The starting design is a nanobody whose position on its target, a CENP-V/GFA domain-containing protein, cannot be modelled with confidence. All the structures and binding outcomes here are computed estimates, and none has been measured.

Target sequence: MTTKHWYNGSCHCGTVRFRVHLDTHFGTSKCNCTFCWKQRNWNVCGLKPEDFELLAGADLMSTYARKTETFELSHRFCAKCGTHTHGDGYLEEMGGAMVSVRVAALDDLNIEDLVSAPIYYCDGRRDNWWNPPEEIRHL

Starting nanobody: QWQLVESGGGLVQAGGSLRLSCTASGFLSPNVEIGWYRQTAGNEREWVAFISFFGDTNYADSVKGRFTISRDNAKNTVYLQMNSLKPEDTAVYYCAAANTFNLKASWGQGTPVTVSS

This is the structural model for those sequences.
């Protein structure tokens, strides 16, 4: 039995709106890599396209994309207010398409559920994605 | 620096079983998805099985009902239980991890499996 529920999300100005199907017991993820540090990135990861629906704002959504031989990731943000809302990627090794959403873009997440869920930290600055960095208090 | 290590491969008679392990050099986290692949000589790697952090599983049609993927987070390990093995299952088996947060992928070194008739 899944405990996934649909949550509403948006950018700050309201132009980009979406809903996402997730289970808050999953926990969330942070990383100290340069991208995540500069973006203040805090995500629910491991979602599939069927867990995500863009409701509005496709024409005012901008993308920061990265591709290599083996993966493709697009980070989506509102072109009006700059809020990053979600990311989507393709990685053949994992069955193809995947989605992540920014925790801060979720509008109706229960705060008690959020603070009680684990946060998984990755030391991406040292390419050590399996372990937390020594310092996390600034993330 | 991060590493995945496969183990459990070997020689087995058709109809037999093997359990493969994929152990990470650290803990697994929800932004890391794990899959098993296999490769025969002269062919591209073929996807075999996948397990999400949610515990959702999916299998290639050629192994459905015979293979079971599972995870033990306390041991940072994902398993592939392979039953009713056929000679066609002969391959080098690889686990792969992908960080869906930052699109980092890592492959193990592979563990050979030979199924004799």
């Amino acid at each position: 039995m899944t405990t996934k529920h649909w949550y509403n999300g948006s950018c700050h100005c309201g132009t980009v709106r979406f809903r996402v199907h997730l289970d808050t017991h999953f926990g969330t993820s942070k990383c100290n890599c340069t991208f995540c540090w500069k973006q203040r990135n805090w995500n629910v990861c491991g979602l599939k396209p069927e867990d995500f629906e863009l409701l509005a704002g496709a024409d005012l959504m901008s993308t920061y994309a990265r591709k290599t031989e083996t993966f493709e990731l697009s980070h989506r943000f509102c072109a009006k207010c700059g809020t990053h809302t979600h990311g989507d990627g393709y990685l053949e090794e994992m069955g193809g398409a995947m989605v992540s959403v920014r925790v801060a873009a979720l509008d109706d997440l229960n705060i008690e559920d959020l603070v009680s869920a684990p946060i998984y930290y990755c030391d991406g600055r040292r390419d050590n994605w399996w372990n937390p960095p020594e310092e996390i208090r600034h993330l | 620096q991060w590493q995945l290590v496969e183990s459990g491969g070997g020689l087995v008679q058709a109809g037999g079983s093997l359990r493969l392990s994929c152990t990470a050099s650290g803990f697994l986290s929800p932004n890391v998805e794990i899959g098993w692949y296999r490769q025969t000589a002269g062919n591209e790697r073929e996807w075999v099985a996948f397990i999400s952090f949610f515990g959702d599983t999916n299998y290639a049609d050629s192994v459905k009902g015979r293979f079971t993927i599972s995870r033990d987070n306390a041991k940072n390990t994902v398993y592939l239980q392979m039953n009713s093995l056929k000679p066609e299952d002969t391959a080098v088996y690889y686990c792969a991890a992908a960080n869906t947060f930052n699109l980092k992928a890592s492959w193990g070194q592979g563990t050979p499996v030979t199924v004799s008739s």

Residues are numbered sequentially along each chain, without an antibody numbering scheme, and every change is made to the nanobody.

What does F54Y, an added hydroxyl in CDR2, do? The mutant ranks higher and becomes the baseline. Y54 lies against target F26, C45, G46 and L47 and hydrogen-bonds to the C45 backbone. That bond may help settle the loop, though the original phenylalanine has no reliable contacts for comparison.

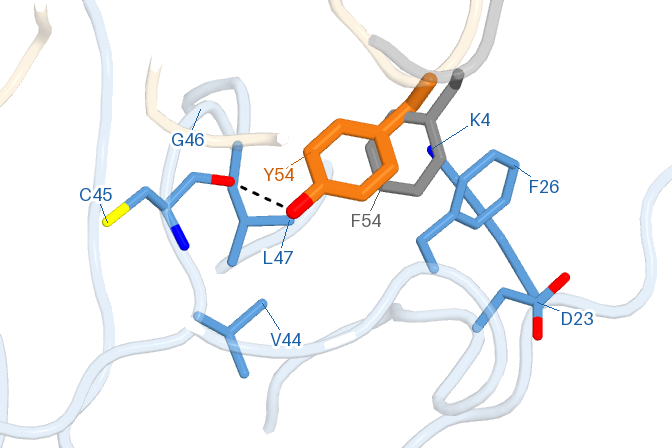
F54Y is shown with target F26, C45, G46 and L47, with the old side chain gray, the new one orange and the target's residues blue. These views use one predicted model apiece and draw its polar contacts as dashes; a bond that most other predictions lack is treated as absent in the text.

How does A105V in CDR3 fare? The predicted effect is positive, and the change is kept. Alanine only grazes target W130, while valine grazes L91 too, and binder T100 loses contact with target M98. Such light contacts do not explain the gain.

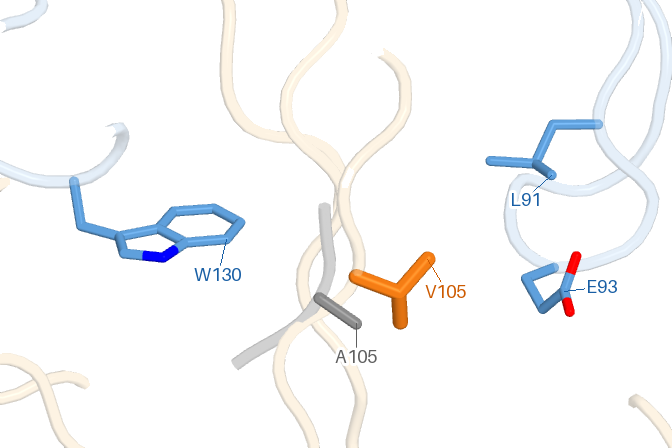
A105V is shown with target L91, E93 and W130.

Does the extra carbon of V32I in CDR1 matter? Predicted binding is about the same, so the baseline stands. Either side chain rests on target W130, and isoleucine finds no further partner.

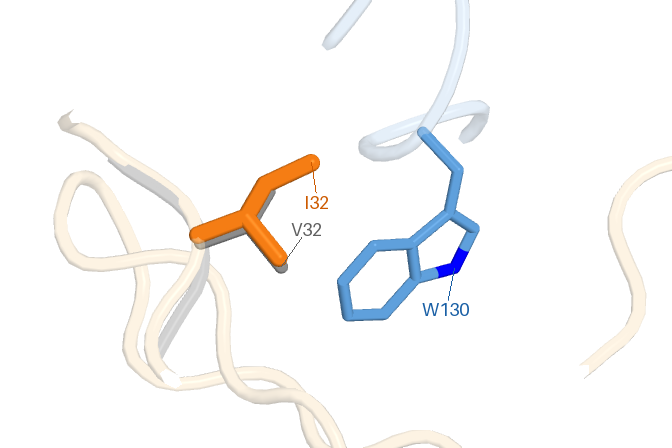
V32I is shown beside target W130.

What about P30H, in the same loop? It ranks lower and is dropped. Histidine keeps proline's contact with target Y120 and adds a hydrogen bond to the target's G27 backbone, but binder Y54 loses its packing against target C45 and G46. The new bond may come at the expense of CDR2's fit.

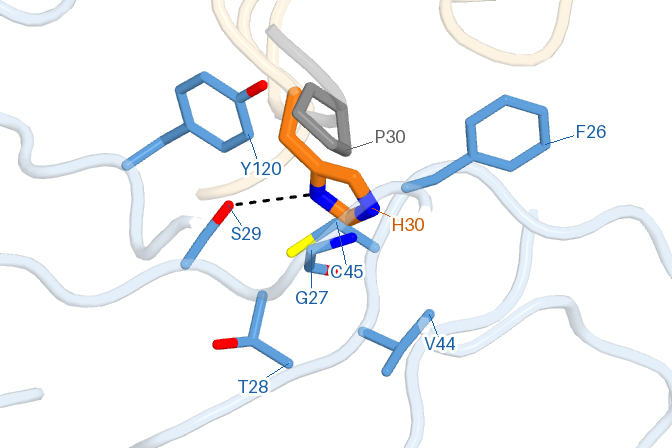
P30H is shown with target G27, C45 and Y120.

What happens with A98I in CDR3? The ranking is essentially unchanged, and alanine stays. Isoleucine reaches beyond target M94 to L91 and E93, while binder N31 loses target S29 and binder K104 trades target W129 for W130. The gains and losses may cancel.

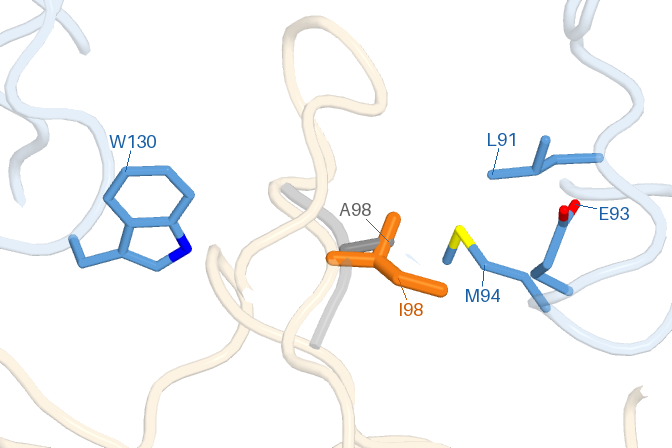
A98I is shown with target L91, E93 and M94.

How does F50D/A97V/L103I, spanning CDR2 and CDR3, compare? It underperforms in silico and is set aside. Binder position 97 still meets target W130, and 103 still meets target F71, L73, L91 and M98. Where F50 presses against target M94, however, aspartate only skims M94 and G95. Replacing a ring with a charge beside methionine is a plausible cost, but no change is tested alone.

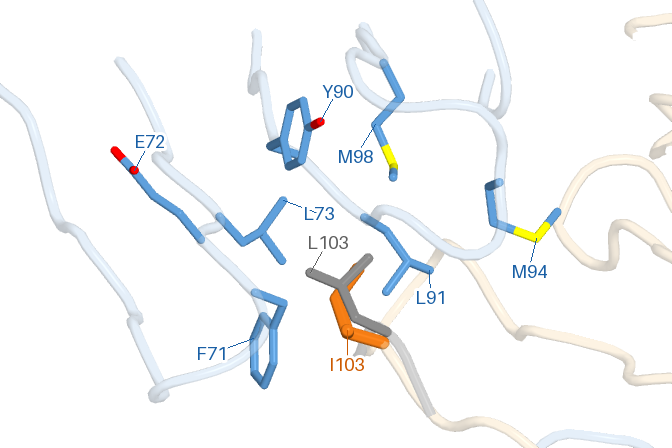
L103I is shown with target F71, L73, L91 and M98.

What comes of S29F in CDR1? Predicted binding is weaker, so serine remains. The ring keeps serine's contact with target Y120 and extends to W130 and N131, yet binder N31 and Y54 lose packing with target S29 and C45, respectively. The bulk may displace useful neighbours.

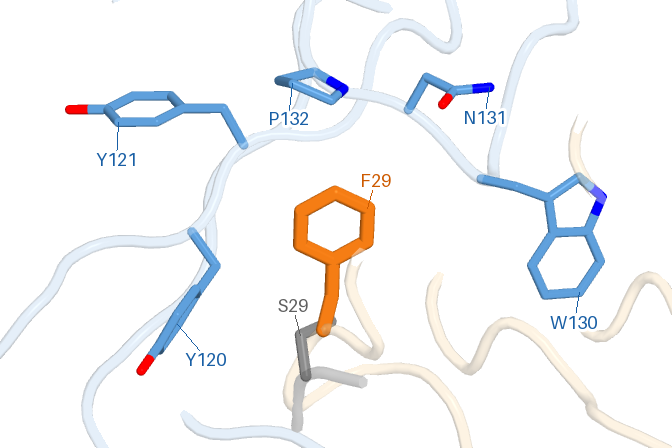
Binder S29F is shown with target Y120, W130 and N131.

And N31H, two residues along? This mutant outperforms the baseline in silico and replaces it. Histidine retains asparagine's contacts with target S29 and C45, hydrogen-bonds to that serine and reaches target Y120 and C122. Binder T100 also regains target M98. A ring that can both pack and hydrogen-bond seems to suit this partly polar patch.

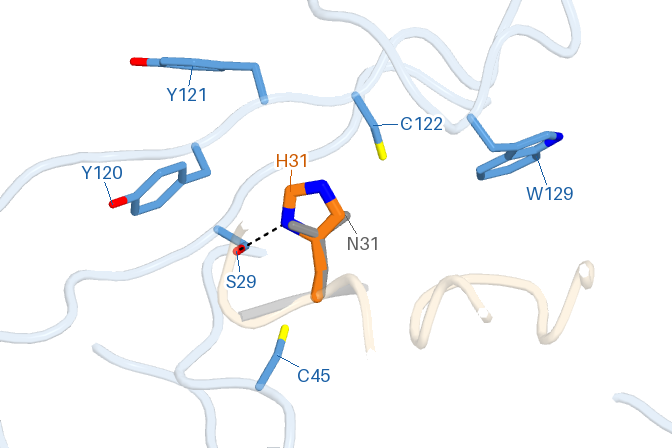
N31H is shown with target S29, C45, Y120 and C122.

What does A98F do in CDR3? It ranks far lower and is discarded. Phenylalanine adds target L91 to alanine's contact with M94, but the whole nanobody shifts. Binder Q3 and F27 now engage target W130, while binder W2 leaves it and binder N99 loses its hydrogen bond to the target's W129 backbone. Since isoleucine is tolerated, the larger, rigid ring probably exceeds the space available.

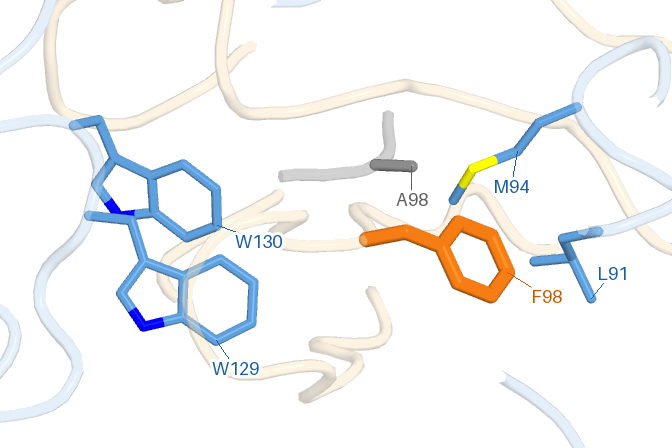
A98F is shown with target L91, M94, W129 and W130.

Where does A98V/N99D/K104E, all in CDR3, land? The predicted effect is strongly negative, and the baseline holds. Binder position 98 exchanges target M94 for F71, and binder D99 lacks asparagine's bond to the target's W129 backbone. Binder E104 hydrogen-bonds to that tryptophan but forfeits lysine's salt bridge with target D127. Added negative charge near that aspartate may be unfavourable, although the changes cannot be separated here.

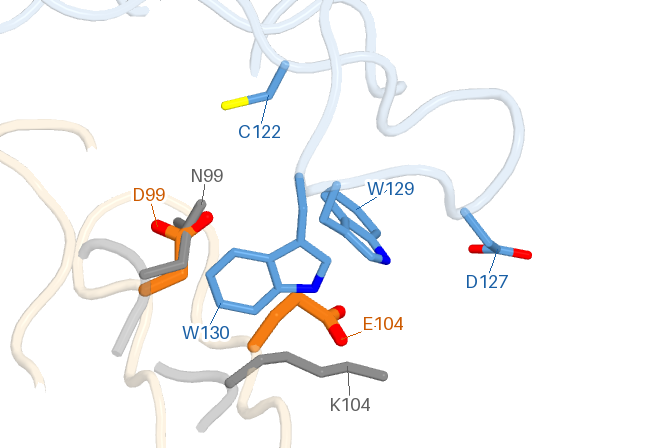
N99D/K104E is shown with target D127, W129 and W130.

How about L28Y in CDR1? It is predicted to bind more weakly, so leucine stays. Both side chains merely brush target Y120, and binder F27 and F50 gain contacts with target W130 and G95, respectively. The contacts leave this loss unexplained.

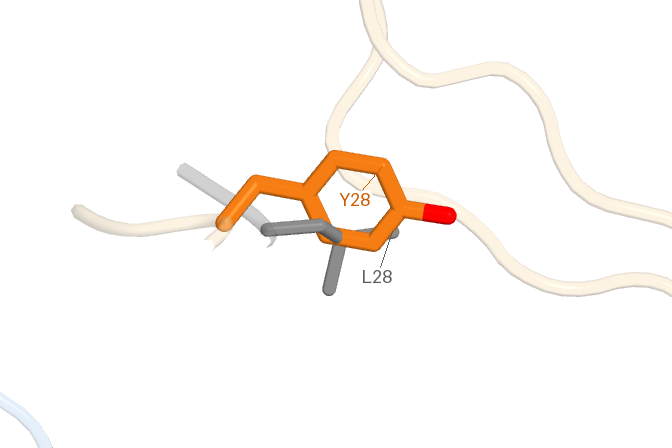
L28Y is shown with no target residue near enough to draw.

What follows from E33F/I34M/A98V, across CDR1 and CDR3? Predicted binding is stronger, and all three changes enter the baseline. Glutamate meets only target M94, whereas phenylalanine spreads across G46, L91, M94 and M98, a largely nonpolar surface that plausibly prefers a ring to a charge. Binder position 98 moves from target M94 to L91, and binder position 34 makes no lasting contact before or after. In the binder's framework, W47 gains target E92 and E93. No single change can be given the credit.

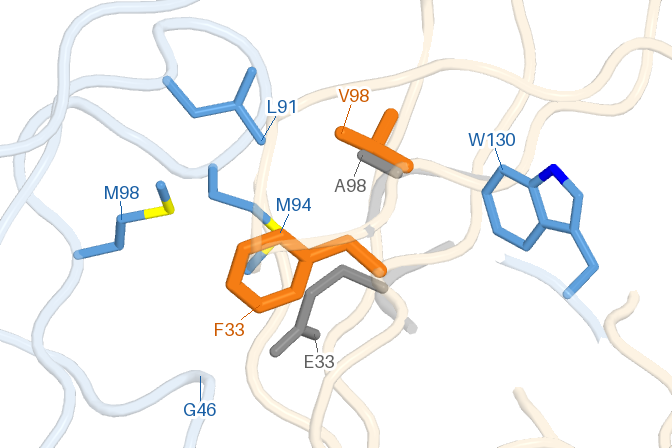
E33F/A98V is shown with target G46, L91, M94 and M98.

How does S29V/F33I/I51M, in CDR1 and CDR2, turn out? It ranks lower and is not kept. Binder position 29 still meets target Y120, and 51 remains at the fringe of target M94. At binder position 33, isoleucine keeps only target M94 of the ring's partners, and binder D56 loses its salt bridge with target K48. Reduced nonpolar coverage is a likely contributor, though it is not isolated.

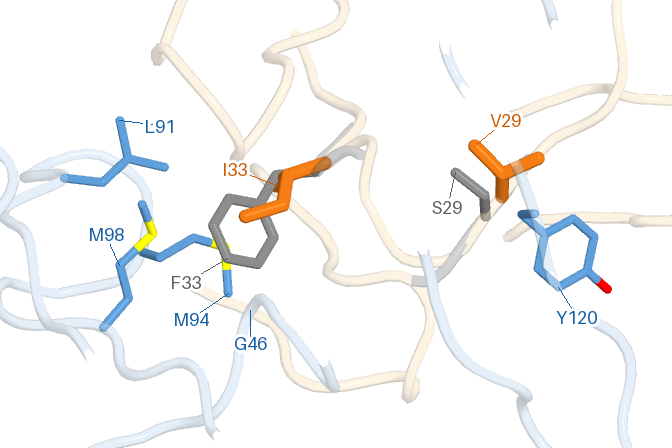
S29V/F33I is shown with target G46, L91, M94, M98 and Y120.

What of F53R/N58P/L103W, in CDR2 and CDR3? It underperforms by a wide margin in silico, leaving the baseline in place. Arginine keeps target F26 and adds a bond to the C45 backbone, while tryptophan adds target L91 to F71 and M98. Proline, which cannot donate a hydrogen bond, loses asparagine's bonds to the target backbone at E92 and E93. Binder H31, F33 and Y54 also lose some packing, so the damage may have several sources.

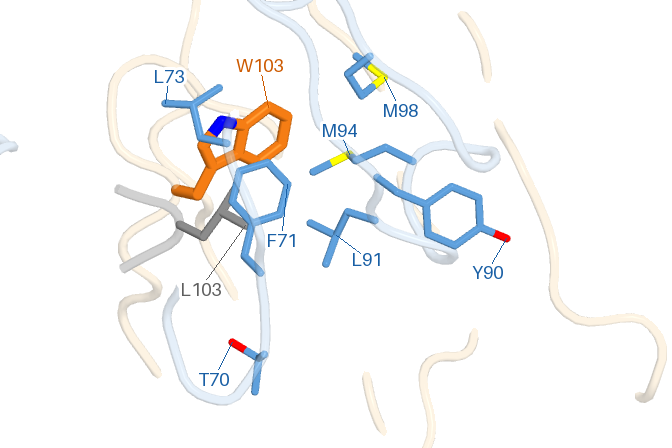
L103W is shown with target F71, L91 and M98.

What is the effect of S52I in CDR2? Predicted binding is much weaker, and serine is retained. Serine lightly touches target G46 and M94. Isoleucine sits more firmly on M94, but binder Y54 loses both its packing and its hydrogen bond with target C45. A small residue here probably leaves room for that tyrosine to seat.

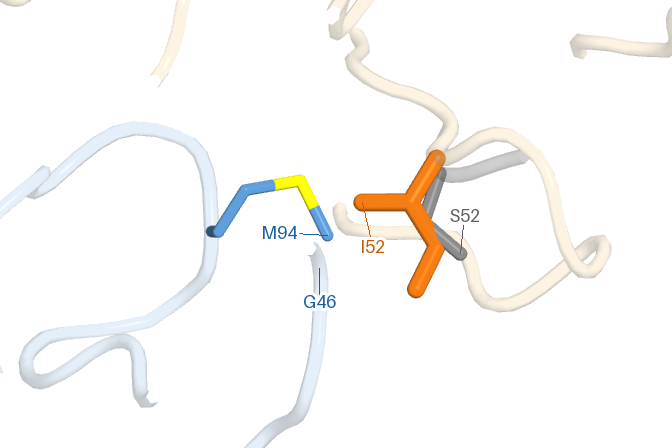
S52I is shown with target G46 and M94.

Does N99V in CDR3 make a difference? It ranks about level with the baseline, which stays. Valine lies against target W129 and W130 as asparagine does, but lacks the bond to the W129 backbone. That bond appears dispensable, or is offset by new contacts such as binder K104 with target W130.

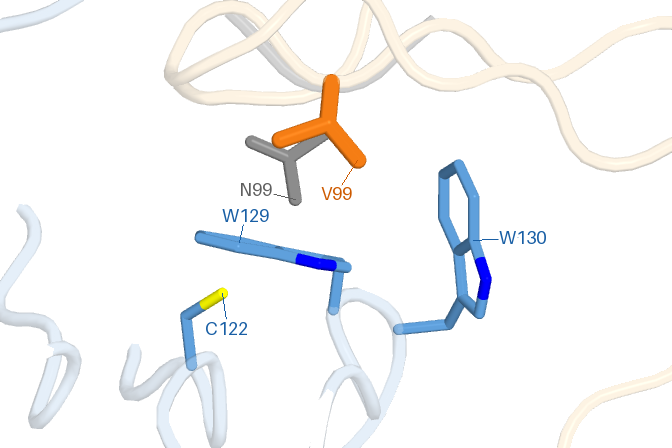
N99V is shown with target C122, W129 and W130.

The best design overall is therefore N31H/E33F/I34M/F54Y/A98V/A105V. It ranks far higher than the start, and its interface is predicted with confidence.

Final nanobody: QWQLVESGGGLVQAGGSLRLSCTASGFLSPHVFMGWYRQTAGNEREWVAFISFYGDTNYADSVKGRFTISRDNAKNTVYLQMNSLKPEDTAVYYCAAVNTFNLKVSWGQGTPVTVSS

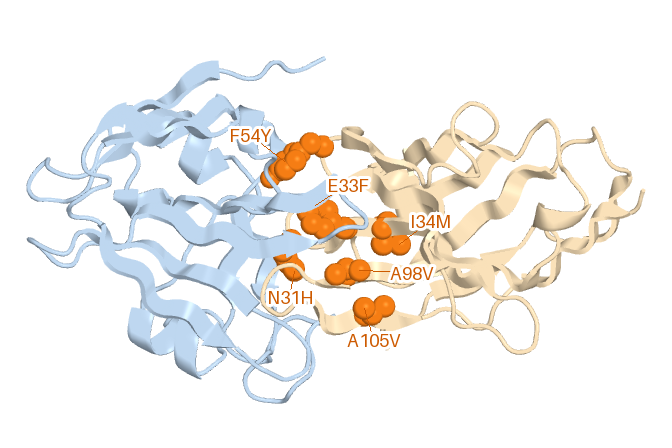
The final complex is shown with the target pale blue, the binder pale orange and the side chains that differ from the start as orange spheres.

So what does this target want from a binder? The predictions favor a tyrosine at binder position 54, bonded to the target's C45 backbone, and a histidine at 31, bonded to target S29. They also favor valine at 105 and, as a group, binder F33, M34 and V98, with the ring covering target L91, M94 and M98.

Around these, the modelled interface rests on binder Y37, W47 and N58 along target E92 and E93, and on binder F101 against a broad patch that includes target C45 and W129. Binder W2, V32 and A97 meet target W130, while binder D56 and K104 form salt bridges with target K48 and D127.

The predictions disfavor phenylalanine at binder positions 29 and 98, tyrosine at 28, histidine at 30 and isoleucine at 52. Less certainly, because they appear only in combinations, acids at 50, 99 and 104 and proline at 58 are also best avoided. An added contact tends to be favored only when the main existing ones stay in place.